# Designing a minibinder against a VapC ribonuclease

How does a small helical protein grip a surface that mixes oily and charged side chains? This site on a VapC toxin family PIN domain ribonuclease, from a Bryobacterales bacterium, sets phenylalanines and leucines among arginines and carboxylates. A binder must cover the former without burying the latter unpaired. All structures and binding outcomes here are computed, not measured.

Target sequence: MVAVDTNVLVRFLVDDDPDQSRAARALFASEAVWIPKTVILETNWVLCSLFGLTDVEVARALSRLLSVENVQIEDSTAVGDALALVERGMELADALHLLSRPRDARFVSFDKQLVRRARRAGADRVEELR

Starting binder, 75 residues: QRRRRRSASRTAAELAIIILEIQLRIAERRAARNPDSPAGAARVEQLRALLAEVREKGSLSLEEFMEFLDRYSRQ

Computed backbone of the complex, before any changes:
Amino acid sequence: MVAVDTNVLVRFLVDDDPDQSRAARALFASEAVWIPKTVILETNWVLCSLFGLTDVEVARALSRLLSVENVQIEDSTAVGDALALVERGMELADALHLLSRPRDARFVSFDKQLVRRARRAGADRVEELR
Amino acid sequence: QRRRRRSASRTAAELAIIILEIQLRIAERRAARNPDSPAGAARVEQLRALLAEVREKGSLSLEEFMEFLDRYSRQ
């Protein structure tokens, strides 16, 4: 089993560096791969900000990757659920913070948009701090 | 071992589909920015054809996976 960083995952997905992309793709095809959840978050930012993909397009691609038999992700249930909330209108960072909380914790934010989007997406115990 | 090789071949096809779908979206955006470029449209069609080919096969050996990546990387 190998753990990968953000650059390895980005090279697997895109052709930024052909030699590194080939090496990353060979690794994913030949090894059991483990991905930190912070790498998922950083990869989402790279694909959206540098490659112009939409949040939903990236969430769909990362969700497919989580379903590959030899790919494992840290906290995979929370990450998978966070990606589903992105398809319902949340940003991935917000969704991941929300779903990483302890059971029964309230989630509080100054950001009215976050609270509104989270509630619309079906999240509970999300509150505006006033 | 036989079961392991079949699983690895299905895994390689799934990985190829993920790569090609991402690259197709990037190529579509590039083509939309430069609609007069025949190269952009040709790249989009190349990626669509490769994606359809992988979906039809449903499995790839490691060697086939690397060959698809080599074909895909040519521009």
């Amino acid at each position: 089993m190998v753990a990968v960083d953000t650059n390895v995952l980005v090279r697997f997905l895109v052709d930024d560096d052909p030699d590194q992309s080939r090496a990353a793709r060979a690794l994913f095809a030949s090894e059991a791969v483990w991905i930190p959840k912070t790498v998922i978050l950083e990869t989402n930012w790279v694909l959206c900000s540098l490659f112009g993909l939409t949040d939903v397009e990236v969430a769909r691609a990362l969700s497919r990757l989580l379903s590959v038999e030899n790919v494992q992700i840290e906290d995979s249930t929370a990450v998978g659920d966070a990606l589903a909330l992105v398809e319902r209108g949340m940003e991935l960072a917000d969704a991941l913070h929300l779903l990483s909380r302890p059971r029964d914790a309230r989630f509080v934010s100054f950001d009215k948009q976050l609270v509104r989007r989270a509630r619309r997406a079906g999240a509970d115990r999300v509150e505006e701090l006033r | 071992q036989r079961r392991r090789r079949r699983s690895a071949s299905r895994t390689a096809a799934e990985l190829a589909i993920i790569i090609l779908e991402i690259q197709l979206r990037i190529a579509e955006r590039r083509a939309a920015r430069n609609p007069d470029s025949p190269a952009g449209a040709a790249r989009v069609e190349q990626l669509r054809a490769l994606l359809a080919e992988v979906r039809e096969k449903g499995s790839l050996s490691l060697e086939e996976f690397m060959e698809f990546l080599d074909r895909y990387s040519r521009q």

Mutations always refer to the binder, whose helices 1 and 3 face the target. Each variant is made from the running best, initially the starting binder, and is carried forward only where stated.

## 1. R25H

Binder R25, in helix 1, lies against target E57. Which way would R25H move binding?

Probably nowhere; the prediction stays flat. Histidine hydrogen-bonds to E57 and also touches target L53, suggesting that a full positive charge is unnecessary here.

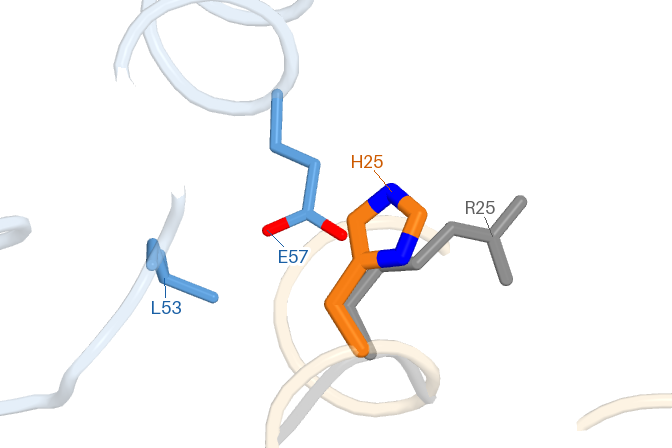
R25H beside target L53 and E57, with the old side chain gray, the new one orange and target residues blue. Dashes in these pictures mark polar contacts in a single prediction; a bond that most other predictions lack is treated as absent in the text.

## 2. E14D+L15M+R29Y

In helix 1, E14 grazes target V68 and E69, while L15 nestles against target F12, F28, A29 and V68. R29 touches target G52 and L53, hydrogen-bonds to the G52 backbone and pairs with target E57. Would binding suffer with these mutations?

Yes, predicted binding suffers. D14 grazes only V68, M15 loses V68, and Y29 keeps only packing against G52. Losing the salt bridge or loosening the hydrophobic fit could each be responsible.

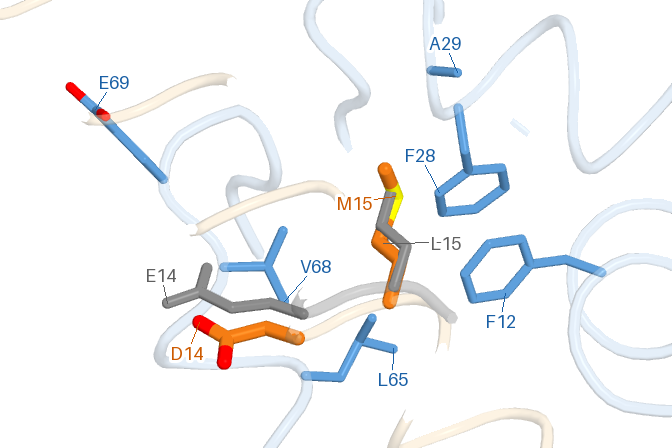
L15M and E14D with target F12, F28, A29, L65, V68 and E69.

## 3. T11Y+R25Y+L69D

T11 in helix 1 touches target N70, R25 touches target E57, and L69 in helix 3 touches target R25. True or false: these mutations change binding very little.

True, as predicted. Y11 adds target A29 and V68, and Y25 keeps E57. D69 forms salt bridges with target R22 and R25 but sits near the like-charged target D15, which binder Y72 releases. Gains and losses may cancel.

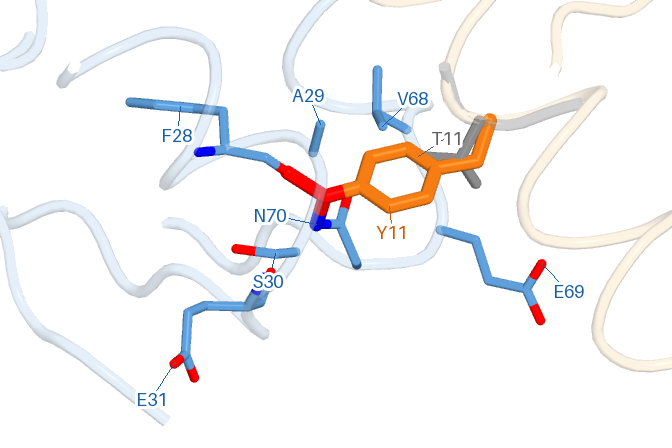
T11Y with target F28, A29, S30, E31, V68, E69 and N70.

## 4. Q23A

Binder Q23 hydrogen-bonds to the backbone of target L13. In which direction, if any, does Q23A shift binding?

No shift is predicted. Alanine makes no lasting contact, so the bond appears dispensable, perhaps because water can substitute.

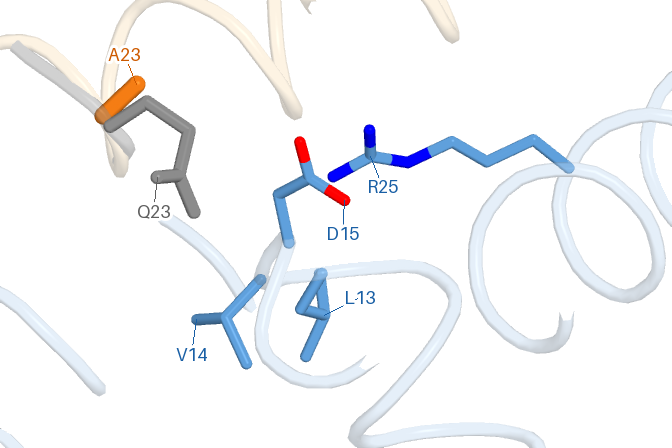
Q23A with target L13, V14, D15 and R25.

## 5. T11I+F65Y+L69V

T11 touches target N70. In helix 3, F65 rests on target R25 and A29, and L69 on that same arginine. If the running best acquires these mutations, where does binding go?

Upward, most likely, and this variant becomes the running best. I11 spreads across target V68, E69 and N70. Y65 keeps its packing and adds a hydrogen bond to the target R25 backbone, while V69 touches both target R22 and R25. Broader nonpolar coverage and a well-placed hydroxyl plausibly help, though no mutation can be credited alone.

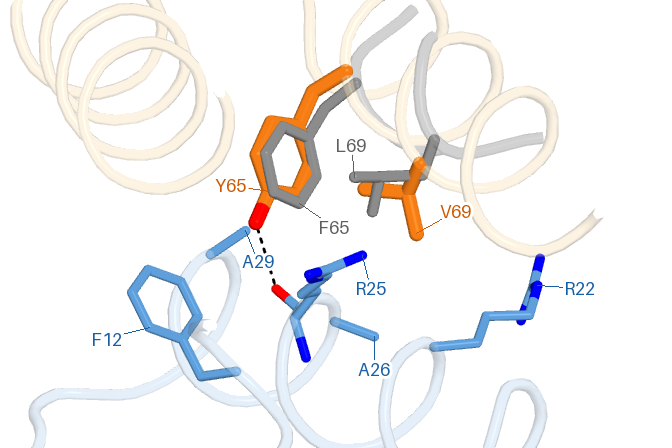
F65Y and L69V with target F12, R22, R25, A26 and A29.

## 6. Y72L

In the running best, Y72 of helix 3 only brushes target D15. Would Y72L hurt binding?

No, predicted binding actually improves, and Y72L joins the running best. Leucine merely skims target D15 and R25, so the contacts do not explain the gain.

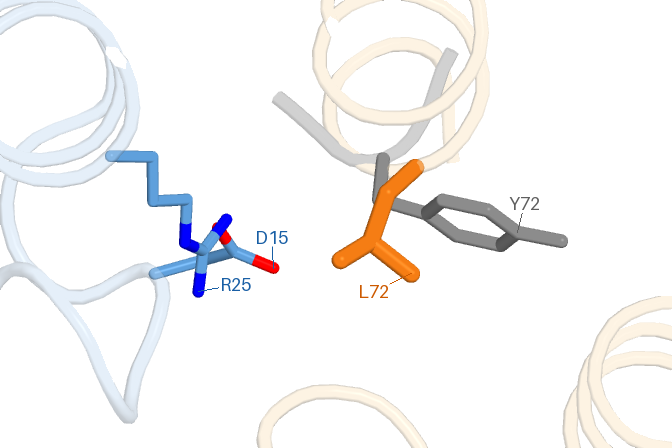
Y72L with target D15 and R25.

## 7. A12L+R25L+R29K

Binder A12 has no lasting target contact, R25 touches target E57, and R29 holds target G52, L53 and E57. True or false: these mutations leave binding much as it is.

True, according to the prediction. L12 reaches target A29 as binder L15 loses it, possibly an even trade. L25 still touches E57, and K29 retains the packing and salt bridge without the backbone hydrogen bond.

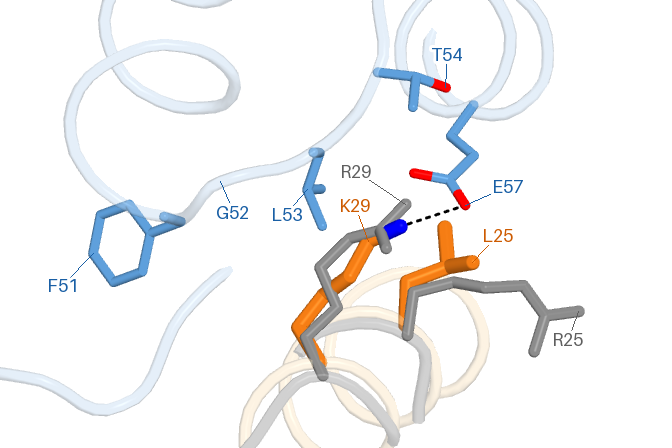
R29K and R25L with target F51, G52, L53, T54 and E57.

## 8. I22Y+R29Y+R43H

Binder I22 sits among target L13, L53 and A61. R29 pairs with target E57, and R43 in helix 2 grazes target D15. Which direction does binding take?

Downward: predicted binding deteriorates. Y22 adds target V14 and L47, Y29 loses the salt bridge and backbone hydrogen bond, and H43 makes no lasting contact. The ring at 22 may crowd its hydrophobic niche. R29Y is also suspect, since it appears in variant 2, but neither variant isolates it.

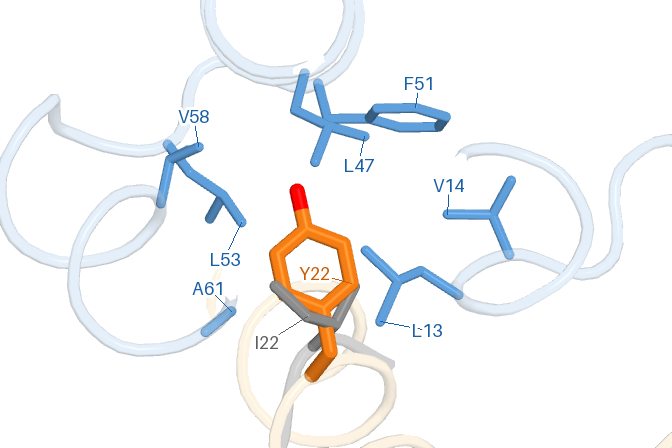
I22Y with target L13, V14, L47, F51, L53, V58 and A61.

## 9. S7R

S7, early in helix 1, hydrogen-bonds to target E69. Where would S7R send binding?

Probably nowhere; predicted binding stays level. Arginine lies against E69 and forms a salt bridge, and binder R43 pairs with target D15. Such ion pairs may barely repay the cost of shedding water.

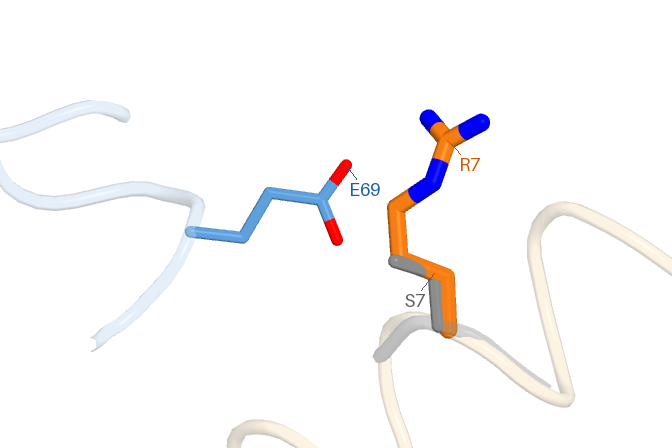
S7R with target E69.

## 10. R25L

Binder R25 leans on target E57. If R25L is made alone, does binding suffer?

No, it is expected to hold steady. Leucine still touches E57, although binder I26 loses target L53. Position 25 apparently supplies contact surface more than charge.

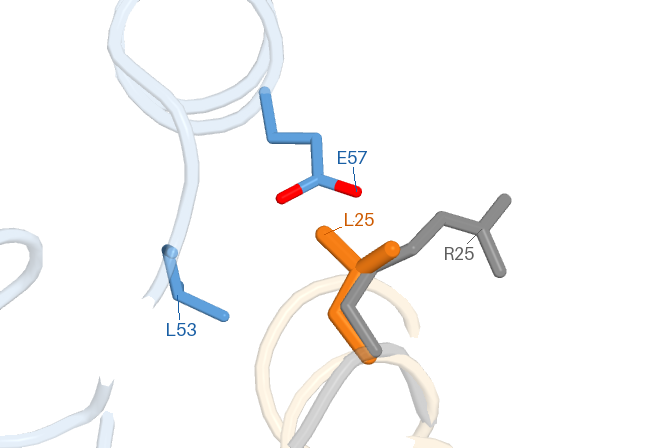
R25L with target L53 and E57.

## 11. I22V+R25L+R29K

I22 contacts target L13, L53 and A61, while R25 and R29 both meet target E57. True or false: these mutations make little difference to binding.

True, in the model. V22 keeps only L13, but L25 picks up L53, and K29 preserves the salt bridge. One positive charge beside E57 seems sufficient.

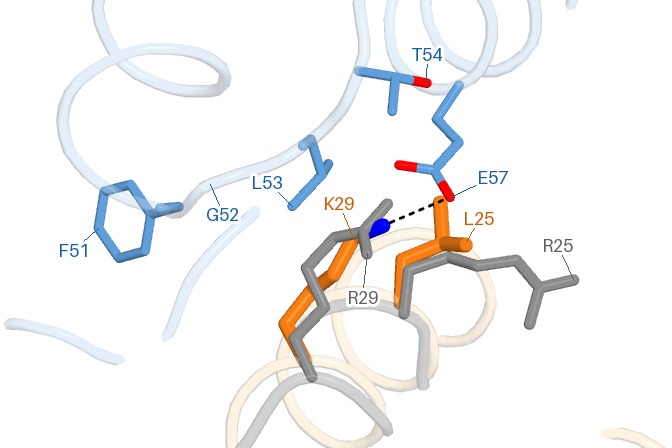
R29K and R25L with target F51, G52, L53, T54 and E57.

## 12. I19M+I26L+R43K

In helix 1, I19 rests against target F12 and R25, and I26 against target F51 and L53. R43 skims target D15. Which way, if any, does binding change?

Neither way, by prediction. M19 and L26 keep those partners, and L26 adds target V14. K43 has no lasting contact, and binder Q23 loses its hydrogen bond. These hydrophobic positions seem to accept similarly sized replacements.

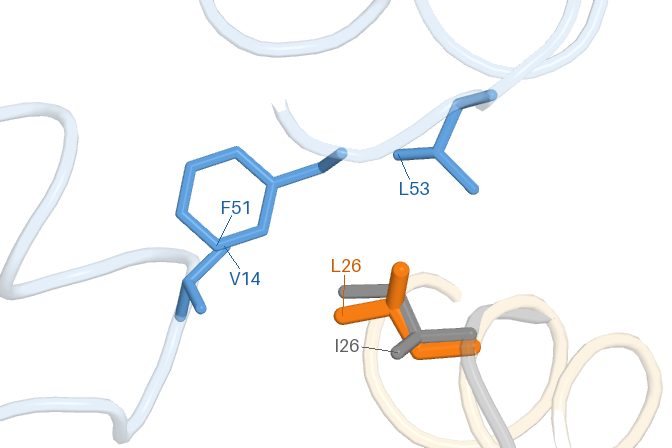
I26L with target V14, F51 and L53.

## 13. I11A+Q23N+Y65N

I11 covers target V68, E69 and N70, and Q23 bonds to the target L13 backbone. Y65 rests on target R25 and A29 and bonds to the R25 backbone. Which way would these mutations move binding?

Downward, most likely, and by a large margin. A11 and N65 hardly reach the target, and binder L15, I22 and M66 also lose contacts. N23 bonds to the backbones of target L13 and D15. Since Q23A is tolerated in variant 4, lost bulk at 11, 65 or both is the likelier cause.

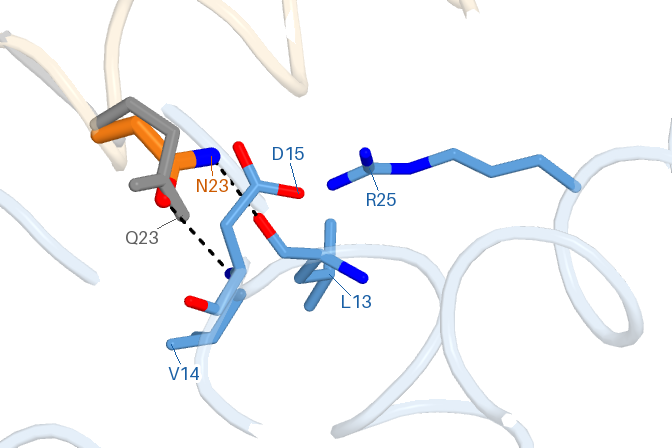
Q23N with target L13, V14, D15 and R25.

## 14. R29K

R29 bonds to the target G52 backbone, touches target G52 and L53, and pairs with target E57. Would R29K alone weaken binding?

No, predicted binding holds. Lysine gives up only the backbone hydrogen bond, suggesting that a long, positively charged side chain is enough.

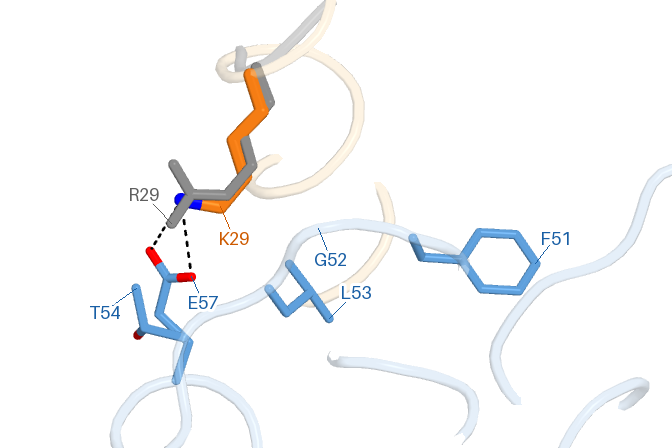
R29K with target F51, G52, L53, T54 and E57.

## 15. E14A+L62Q+L72S

All three positions are peripheral: E14 grazes target V68 and E69, L62 in helix 3 grazes target A29, and L72 grazes target D15 and R25. True or false: binding hardly changes.

True, as computed. The replacements remain marginal, while binder S73 gains a hydrogen bond to D15 and binder Q23 loses its own. The benefit of Y72L may therefore not require leucine specifically.

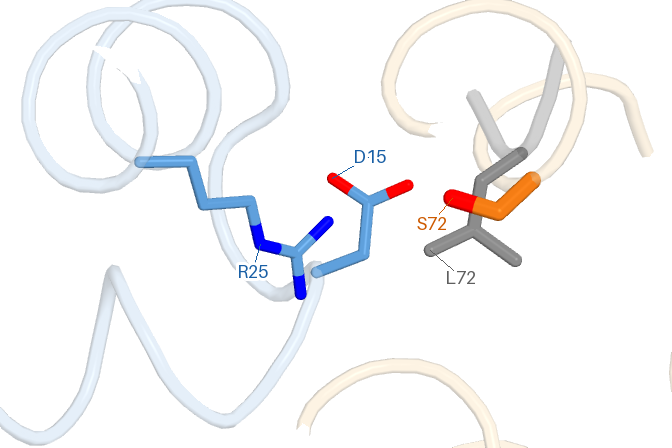
L72S with target D15 and R25.

## 16. I22V

I22 touches target L13, L53 and A61. In which direction does I22V alone shift binding, if at all?

No directional change is predicted. Valine keeps only L13, so this niche apparently need not be completely filled.

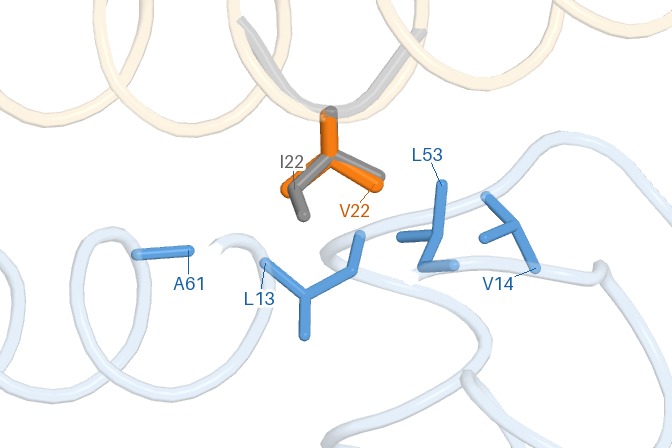
I22V with target L13, V14, L53 and A61.

## 17. E14M+L62M+D70E

E14 and L62 skim the target near V68 and A29 respectively, and D70 in helix 3 pairs with target R22. Where would these mutations take binding?

Probably nowhere; the prediction is level. M14 settles on target S67 and V68, M62 on target A29 and S30, and E70 keeps the salt bridge. Flexible methionines at the rim may lose as much freedom as they gain in packing.

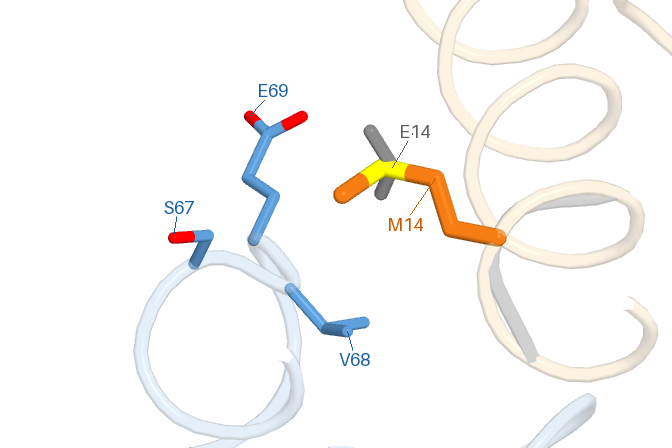
E14M with target S67, V68 and E69.

## 18. L62Y

Binder L62 only just reaches target A29. Would binding suffer with L62Y?

No, it is predicted to hold steady. Tyrosine makes firmer contact with A29, but this edge seems to offer little reward.

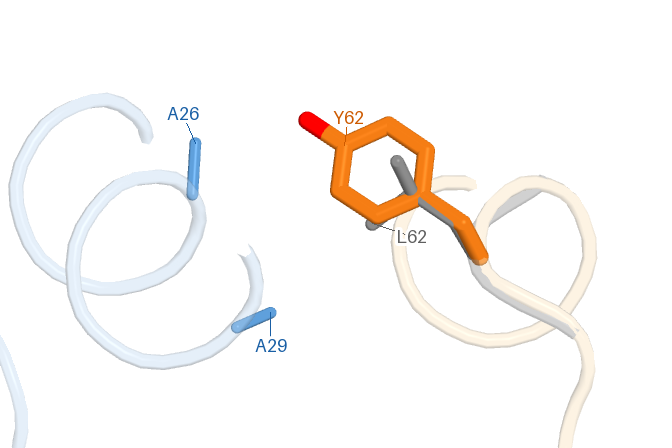
L62Y with target A26 and A29.

## 19. R55K

R55, in helix 2, has no lasting target contact. True or false: R55K changes binding very little.

True, the prediction says. Lysine keeps the charge and likewise stays clear of the target.

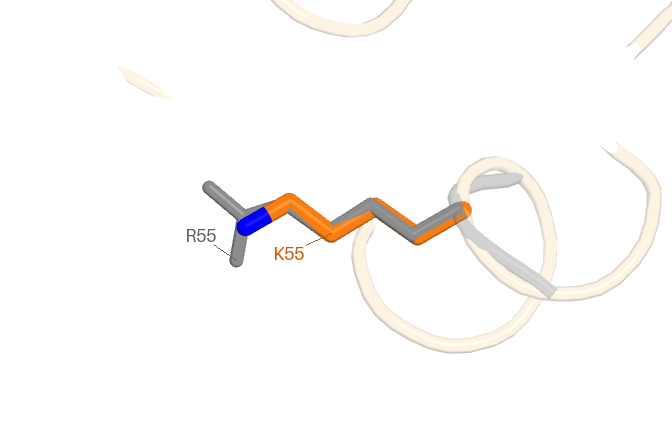
R55K, with no target residue close enough to be drawn.

## What this target wants

The overall best is variant 6, carrying T11I+F65Y+L69V+Y72L. Its predicted binding is far better than that of the starting binder, and its interface is modelled with confidence.

Final sequence: QRRRRRSASRIAAELAIIILEIQLRIAERRAARNPDSPAGAARVEQLRALLAEVREKGSLSLEEYMEFVDRLSRQ

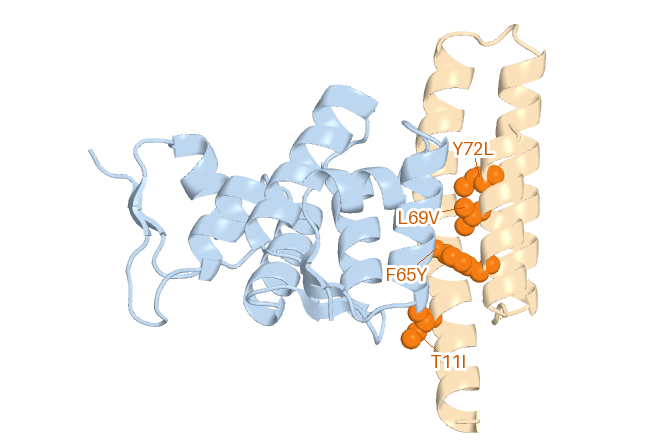
The final complex, with the target pale blue, the binder pale orange and side chains that differ from the start as orange spheres.

The predictions favor a hydrophobic stripe along helix 1. Binder I11 and L15 cover the area around target V68 and F28, and I19 meets target F12. I18, never varied, lies on target R64 and L65, while I22 and I26 cover target L13, F51 and L53. Medium-sized aliphatic side chains suit this stripe, with valine acceptable at 22. At its end, arginine or lysine at 29 pairs with target E57.

On helix 3, they favor tyrosine at 65, reaching the target R25 backbone, with M66 and V69 against the target's R22–A26 stretch. An acid at 70 pairs with target R22, and leucine is preferred over tyrosine at 72. Binder positions 7, 14, 23, 25, 55 and 62 appear permissive, and extra rim contacts bring no clear predicted gain.

Above all, the predictions argue against shrinking 11 and 65 together. Tyrosine at 22 or 29 and methionine at 15 also warrant caution, although each is tested only alongside other mutations.